Designing an antibody Fv against an Asgard acyl carrier protein

This site on an acyl carrier protein from the Asgard group mixes acidic side chains with hydrophobic ones on a largely helical surface. A binder has to cover the greasy parts while leaving the neighbouring carboxylates either solvated or suitably paired. All structures and outcomes here are model predictions, and experiments might show different binding effects.

Target sequence: MSKLGRFNQLVCEVFKVNESDLSDSATPDDIEDWDSVTHMDLMALFEEEWALGLDVEEITEMTSIGLMKEILRKHGVDL

Starting Fv: VH: EVKLVESGGDLVKPGGSLKLSCAASGFTFSSYSMSWVRQTPDKRLEWVATIYVRRSSTYYPDSVKGRFTISRDNAKNTLYLQIDSLKSEDTAIYFCARLGPFDVMDYWGQGTSVTVSS VL: DIVMTQSPATLSVTPGDRVSLSCRASQTVYLFVHWYQQKSHESPRLLIKFGKLLESGIPSRFSGSGSGSDFTLSINSVEPEDVGVYYCQNDFTVYSTFGGGTKLEIK

Computed backbone of the complex, before any changes:
Amino acid sequence: MSKLGRFNQLVCEVFKVNESDLSDSATPDDIEDWDSVTHMDLMALFEEEWALGLDVEEITEMTSIGLMKEILRKHGVDL
Amino acid sequence: EVKLVESGGDLVKPGGSLKLSCAASGFTFSSYSMSWVRQTPDKRLEWVATIYVRRSSTYYPDSVKGRFTISRDNAKNTLYLQIDSLKSEDTAIYFCARLGPFDVMDYWGQGTSVTVSS
Amino acid sequence: DIVMTQSPATLSVTPGDRVSLSCRASQTVYLFVHWYQQKSHESPRLLIKFGKLLESGIPSRFSGSGSGSDFTLSINSVEPEDVGVYYCQNDFTVYSTFGGGTKLEIK
């Protein structure tokens, strides 16, 4: 599975949405199950999946699906 | 400039009702979730209602659930709080607040005073 | 409900002092603690978000630290304009709660 495919799978699983719901512009206001708890669940999964260390600024800047991808790419995750 | 102005606070008797308003300007109101927070006479802050942009879903603590109703009119850039079955413990200054990412309250209004007294 | 406990209740200081205000959560709230300043006859103002991130426009003498259940707001050199009450808040769940506040006053 591609890293983008795996990213989509993790996000859809945690936020309980379909890939069709994952536009780069989607935010917590657009996705009902995206809250502080599920956000941290997802961050833990990203850190485990790709052996990352995300800091507080990075975690809190992931305010859209597109921003998540952007920050992960900065860590060398080839999305 | 983000600005939030509450109104509608009054002196009311127990069992009465009141509707508070919060007029918003300086930002795209319809794009932001909003909350009401009250400050009781002992200076404690208590969150009492949130309305999210998505599906206009609403949330309340048990202390006010069933008596308080948060609503919004995006055409008028106005947030509301309907307060029914008023009790003496509802005496407070009521603030509206705009929610940033992960519900951080990044802007607060100046507050409107509600006093419940027989 | 997650209980937020602030200490001390009151701090009386001299301008230039370094001060620390404590906020403790009854369970882990990870990084979801925010600090607000309320000056006399004013509404609260956001100072620190997510435990340590300084809000735009807030002087750099303010800082935050901690994670999990134990959080600290520090003022490295208190100025007279810092007089007020400081509140911590958790929003780890939608059911947000505030600490009881710490009043900062000048001797």

HC and LC mark the binder's heavy and light chains, each numbered sequentially. At the start, HC CDR-H2 lies against target D29 and E32, and CDR-H3 meets target H39 and T63. The LC loops cover target S36, V37 and M40 and the helical stretch from V56 to T60. Each mutant is built on the current lead, initially the starting Fv, and compared with it.

The first mutant is HC V53->R, in CDR-H2, where the valine rests against target D29. It ranks about level with the starting Fv and is not kept. The arginine preserves the contact and adds a salt bridge to D29. The pairing may only repay the cost of desolvating the charges and restraining a long side chain.

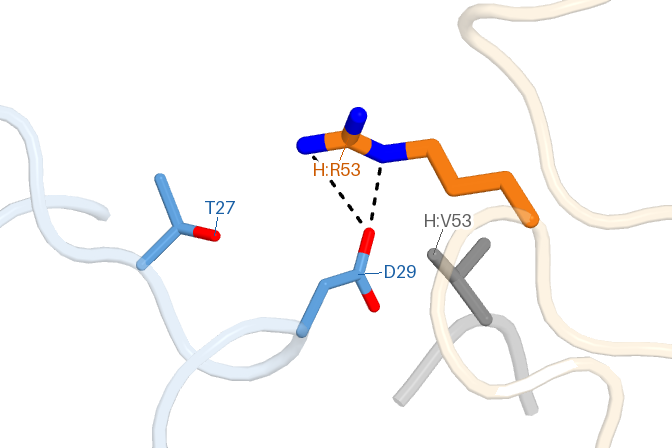
HC V53->R near target T27 and D29, with the old side chain in gray, the new one in orange and target residues in blue. Here and below, any dashes link polar atoms that lie close in one sampled model; the description keeps to bonds found in a majority of the models.

HC S33->P in CDR-H1 comes together with LC F50->W in CDR-L2. The serine grazes target D29, and the phenylalanine lies against target T60. This mutant ranks lower, and the model cannot place it on the target with confidence. Proline could strain the backbone or tryptophan could crowd T60, but the two effects cannot be separated.

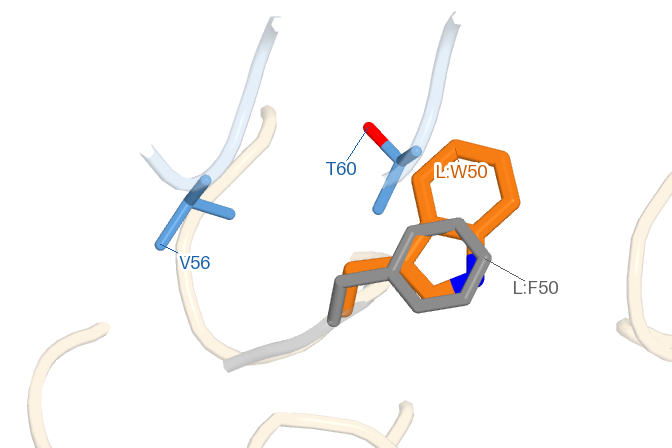
LC F50->W with target V56 and T60.

HC F102->A removes the CDR-H3 ring that sits against target H39. The ranking falls far lower, and no reliable binding mode emerges. Since this is the only change, the phenylalanine appears to be an anchor, supplying a broad nonpolar face that a methyl group cannot replace.

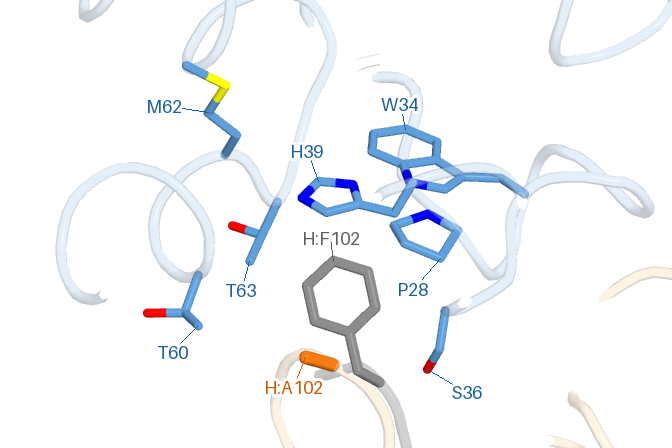
HC F102->A laid onto the earlier design's pose, with target P28, W34, S36, H39, T60, M62 and T63.

The next mutant combines HC Y52->R in CDR-H2 with LC Y95->N in CDR-L3. Neither tyrosine touches the target consistently. The pair ranks higher and becomes the current lead. The new residues make no lasting contact either, but nearby HC R54 gains a salt bridge to target D30. Extra positive charge near the acidic patch or a subtle loop adjustment might help, though neither mutation can be credited alone.

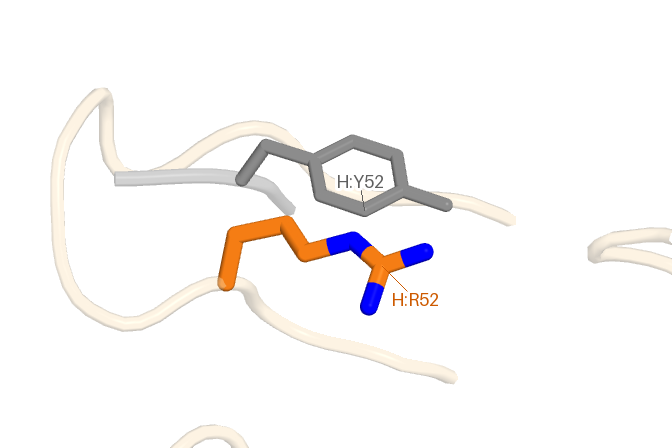
HC Y52->R, with no target residue close enough to be drawn.

LC L31->I in CDR-L1 is paired with LC F92->W in CDR-L3. The leucine contacts target V56 and I59, and the phenylalanine covers target S36 and V37. Ranking higher, this mutant takes over as the current lead. The isoleucine keeps only V56, while the tryptophan holds S36 and V37 and extends to target M40, which LC Y30 stops touching. Wider coverage of this helix by the indole is a plausible reason, although the isoleucine may contribute.

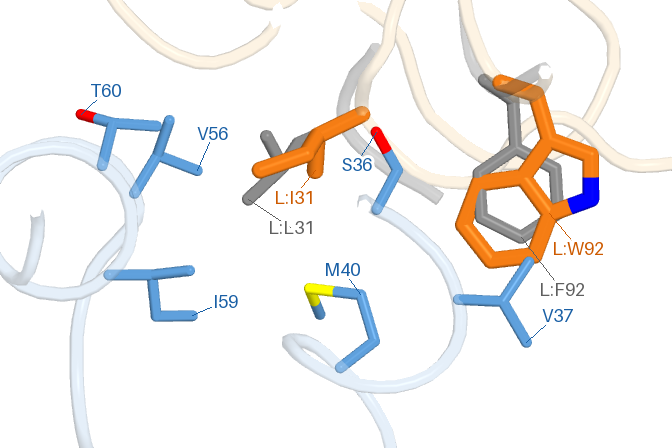
LC L31->I and LC F92->W with target S36, V37, M40, V56, I59 and T60.

LC L53->A shortens a CDR-L2 side chain that lies against target V56 and E57. The result ranks far lower. The alanine loses hold of the target, the binder shifts, and across the interface HC R54 loses its contacts with target D29 and D30, including the salt bridge. The leucine therefore seems to help seat the whole Fv.

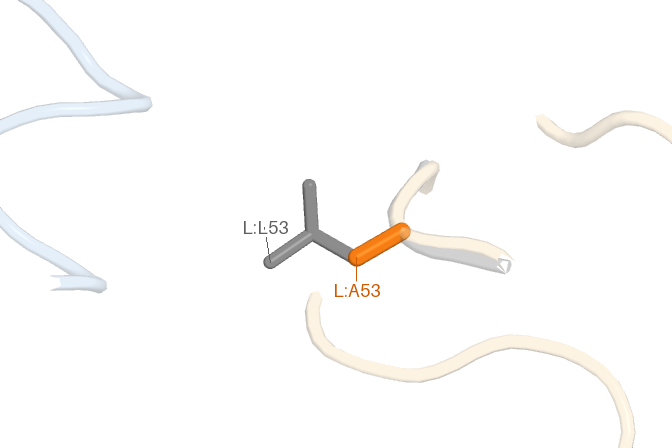
LC L53->A, with the old binder laid onto the new pose and no target residue near enough to draw.

Another mutant joins HC S33->G with LC L53->T. In the current lead, the serine donates a hydrogen bond to target D29 and the leucine meets target V56 and E57. This combination ranks lower. Glycine makes no stable contact, and threonine only brushes E57. The HC V53 backbone gains a hydrogen bond to D29, but HC R54 loses touch with that residue. Threonine is probably too short and polar to cover V56, though losing the serine could also matter.

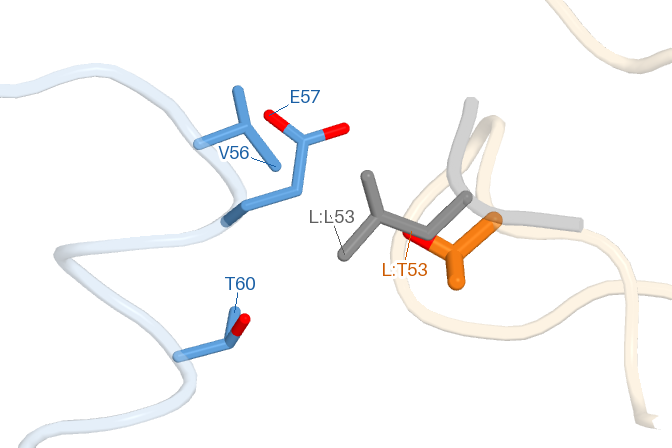
LC L53->T with target V56, E57 and T60.

LC L53->F puts an aromatic ring in place of the leucine beside target V56 and E57. It ranks lower than the current lead. The ring retains both contacts, and HC F102 additionally reaches target S36, so the contacts do not explain the drop. A flat, rigid ring may fit here less well than a branched chain.

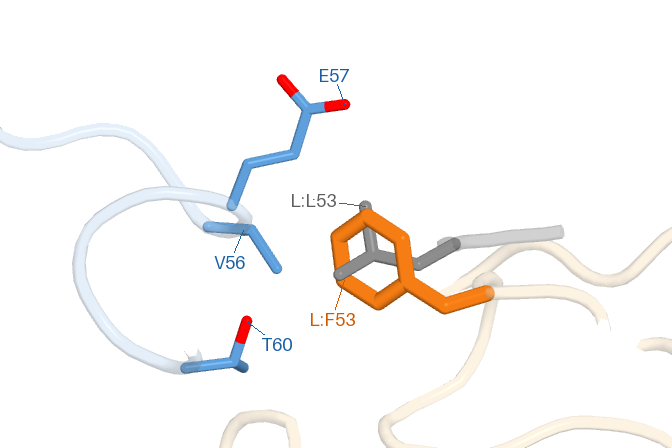
LC L53->F with target V56, E57 and T60.

HC P101->V in CDR-H3 accompanies LC F32->D in CDR-L1. The proline touches target T63, and the phenylalanine lies over target S36 and M40. A lower ranking follows. The valine leaves T63, the aspartate keeps only M40, and the binder moves. HC R52 now forms a salt bridge with target D35 and HC F102 reaches S36, but HC V53 loses target D29 and HC R54 loses target D30. Either removing proline's loop restraint or replacing a ring with a charge could unsettle the fit.

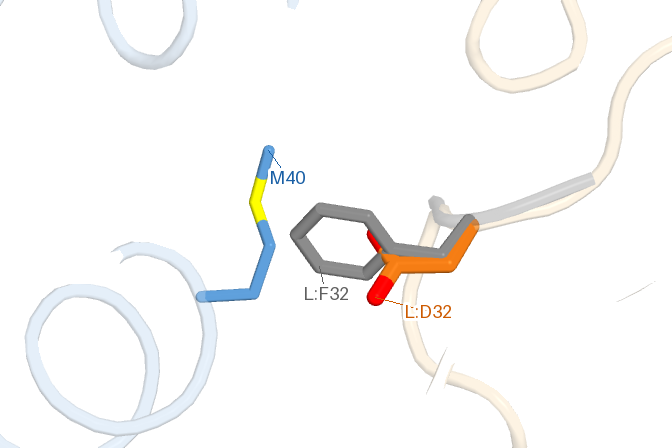
LC F32->D with target M40, the old binder laid onto the new pose.

HC F102->Y and LC F32->L alter the rings that contact target H39 and target S36 and M40, respectively. Together they rank far lower, and the model finds no trustworthy placement. Both changes look conservative, but tyrosine adds a hydroxyl that may lack room or a partner, and leucine offers less flat surface. Either could be responsible.

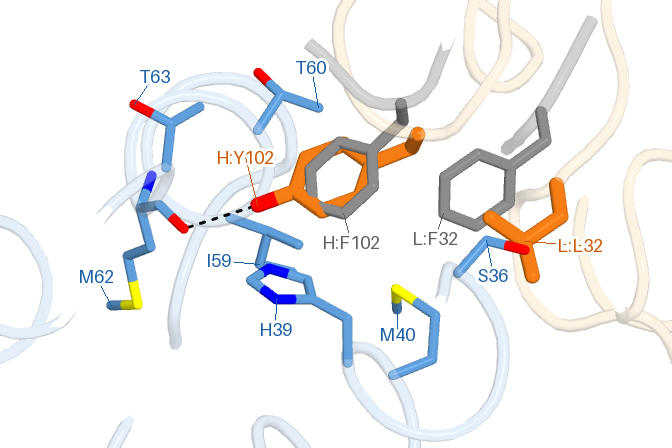
HC F102->Y and LC F32->L with target S36, H39, M40, I59, T60, M62 and T63.

LC Y30->E replaces a CDR-L1 tyrosine that no longer makes regular contact with the target. This mutant ranks higher and is carried forward as the current lead. The glutamate lies against target M40, while a salt bridge between HC R55 and target E32 disappears. Its methylene groups may cover the methionine while its carboxylate stays in water, which would explain how an acid can suit an acidic target.

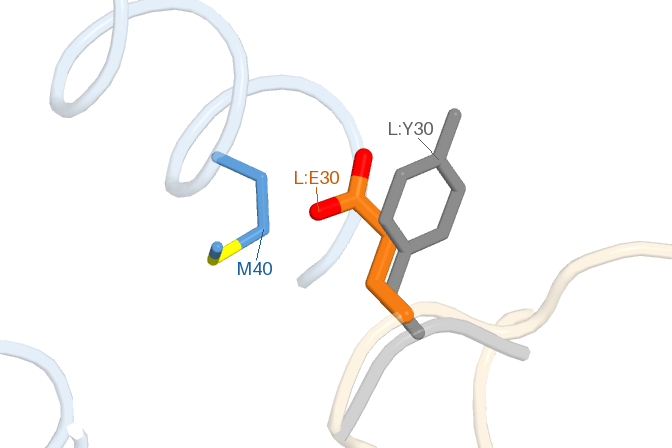
LC Y30->E with target M40.

HC R54->L is tried with LC F50->W. The arginine rests against target D29 and D30, and the phenylalanine against target T60. The mutant ranks far lower. The leucine contacts target D30 and E32, and the tryptophan stays on T60. HC R55 regains its salt bridge to E32, and HC F102 adds target P28 and D35. A hydrophobic side chain among carboxylates is a likely liability, but the tryptophan is also suspect, having now appeared in two lower-ranking pairs.

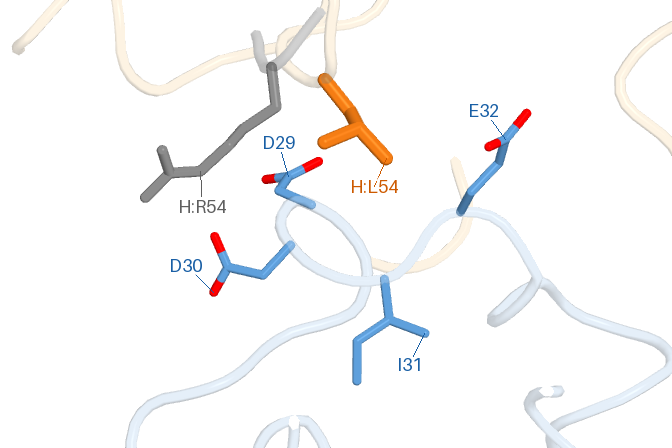
HC R54->L with target D29, D30, I31 and E32.

LC L53->Y swaps the leucine at target V56 and E57 for a larger, more polar ring. Its ranking is far lower. The tyrosine touches only E57, and neighbouring LC K52 also loses V56, although HC F102 picks up target S36. The bulky ring probably keeps CDR-L2 from settling over the valine.

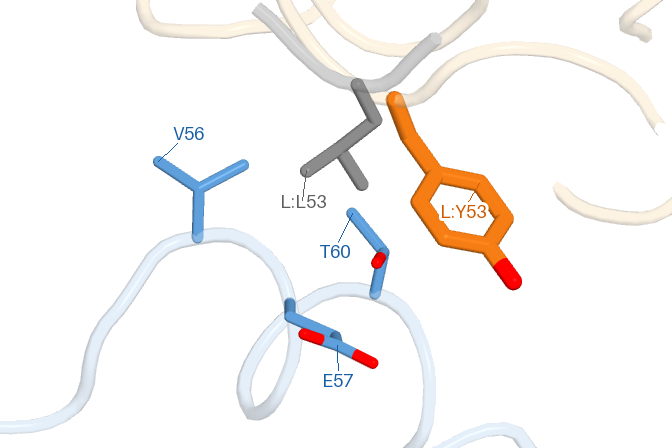
LC L53->Y with target V56, E57 and T60.

HC S33->W is combined with HC S57->K in CDR-H2. The first serine only skims target D29, and the second has no persistent contact. The ranking is essentially unchanged, so the current lead stays. The tryptophan lies against D29 and hydrogen-bonds to it, the lysine forms a salt bridge with target E32, and HC F102 reaches target T60, while HC V53 loses D29. The new polar interactions may do little more than replace those with water.

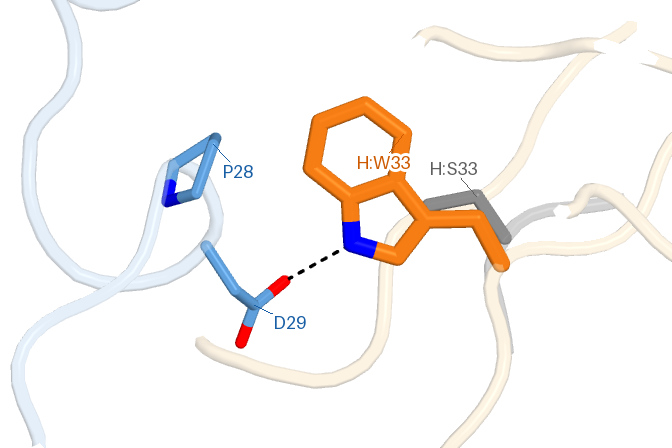
HC S33->W with target P28 and D29.

HC S33->W also appears with HC R54->A, changing the serine that skims target D29 and the arginine that contacts target D29 and D30. This mutant ranks about the same as the current lead and is set aside. The tryptophan covers target P28 and D29 and hydrogen-bonds to D29, as do the backbones of HC A54 and HC V53. The valine gives up its packing there, and HC F102 gains target T60. The arginine thus seems replaceable, at least when other groups satisfy D29.

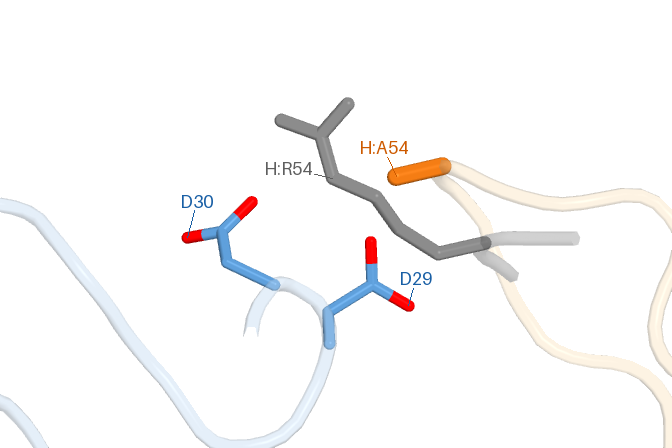
HC R54->A with target D29 and D30.

LC L53->F is tested again, now on the lead carrying LC E30, where the leucine still meets target V56 and E57. Here it ranks far lower. The ring touches V56, E57 and target T60, and HC F102 adds target P28, D35 and S36. These extra contacts do not account for the outcome, though they may reflect a less favorable seating of the Fv.

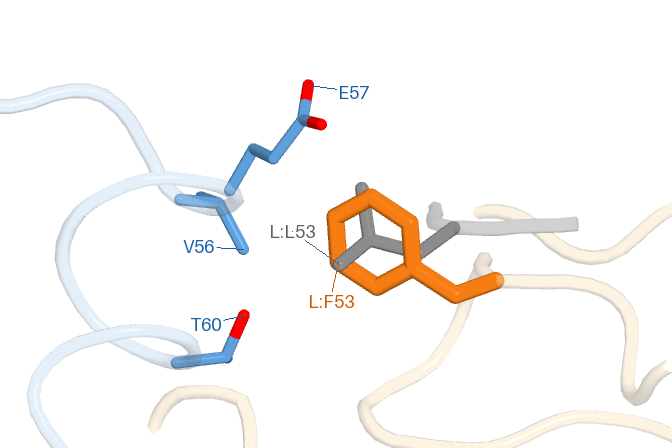
LC L53->F in the newer lead, with target V56, E57 and T60.

The best design overall carries HC Y52->R together with LC Y30->E, L31->I, F92->W and Y95->N. It ranks far higher than the starting Fv, and its predicted interface is confident.

Final Fv: VH: EVKLVESGGDLVKPGGSLKLSCAASGFTFSSYSMSWVRQTPDKRLEWVATIRVRRSSTYYPDSVKGRFTISRDNAKNTLYLQIDSLKSEDTAIYFCARLGPFDVMDYWGQGTSVTVSS VL: DIVMTQSPATLSVTPGDRVSLSCRASQTVEIFVHWYQQKSHESPRLLIKFGKLLESGIPSRFSGSGSGSDFTLSINSVEPEDVGVYYCQNDWTVNSTFGGGTKLEIK

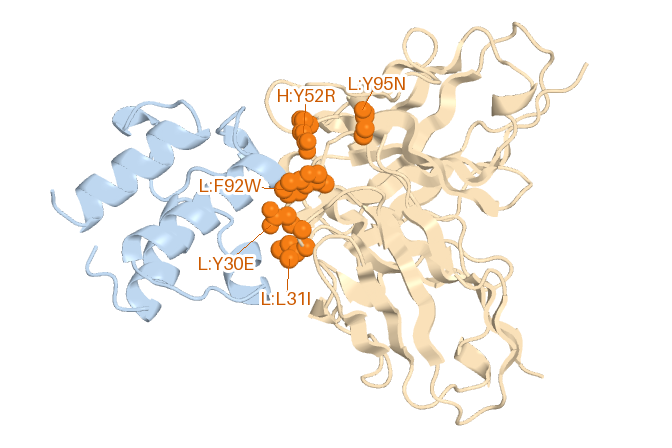
The whole final complex, with the target in pale blue, the binder in pale orange and side chains that differ from the start as orange spheres.

The predictions favor well-fitted nonpolar contact at this site, most clearly phenylalanine at HC 102 against target H39 and leucine at LC 53 against target V56 and E57. Over target S36, V37 and M40, the preferred arrangement has LC W92 and LC F32, with LC E30 beside M40 and the LC D91 backbone hydrogen-bonded to S36. LC I31 and LC K52 at target V56, LC F50 at target T60 and HC P101 at target T63 complete this surface, though none was tested alone. The acidic patch around target D29, D30 and E32 appears more tolerant: HC V53 and HC R54 serve there, and added salt bridges do not reliably raise the ranking.

The predictions argue against shrinking HC F102 and against either a small or an aromatic residue at LC 53. On weaker evidence from paired mutations, they also disfavor tryptophan at LC 50, tyrosine at HC 102, leucine at HC 54 and loss of the LC F32 ring. Extra contacts alone are a poor guide to predicted binding on this target.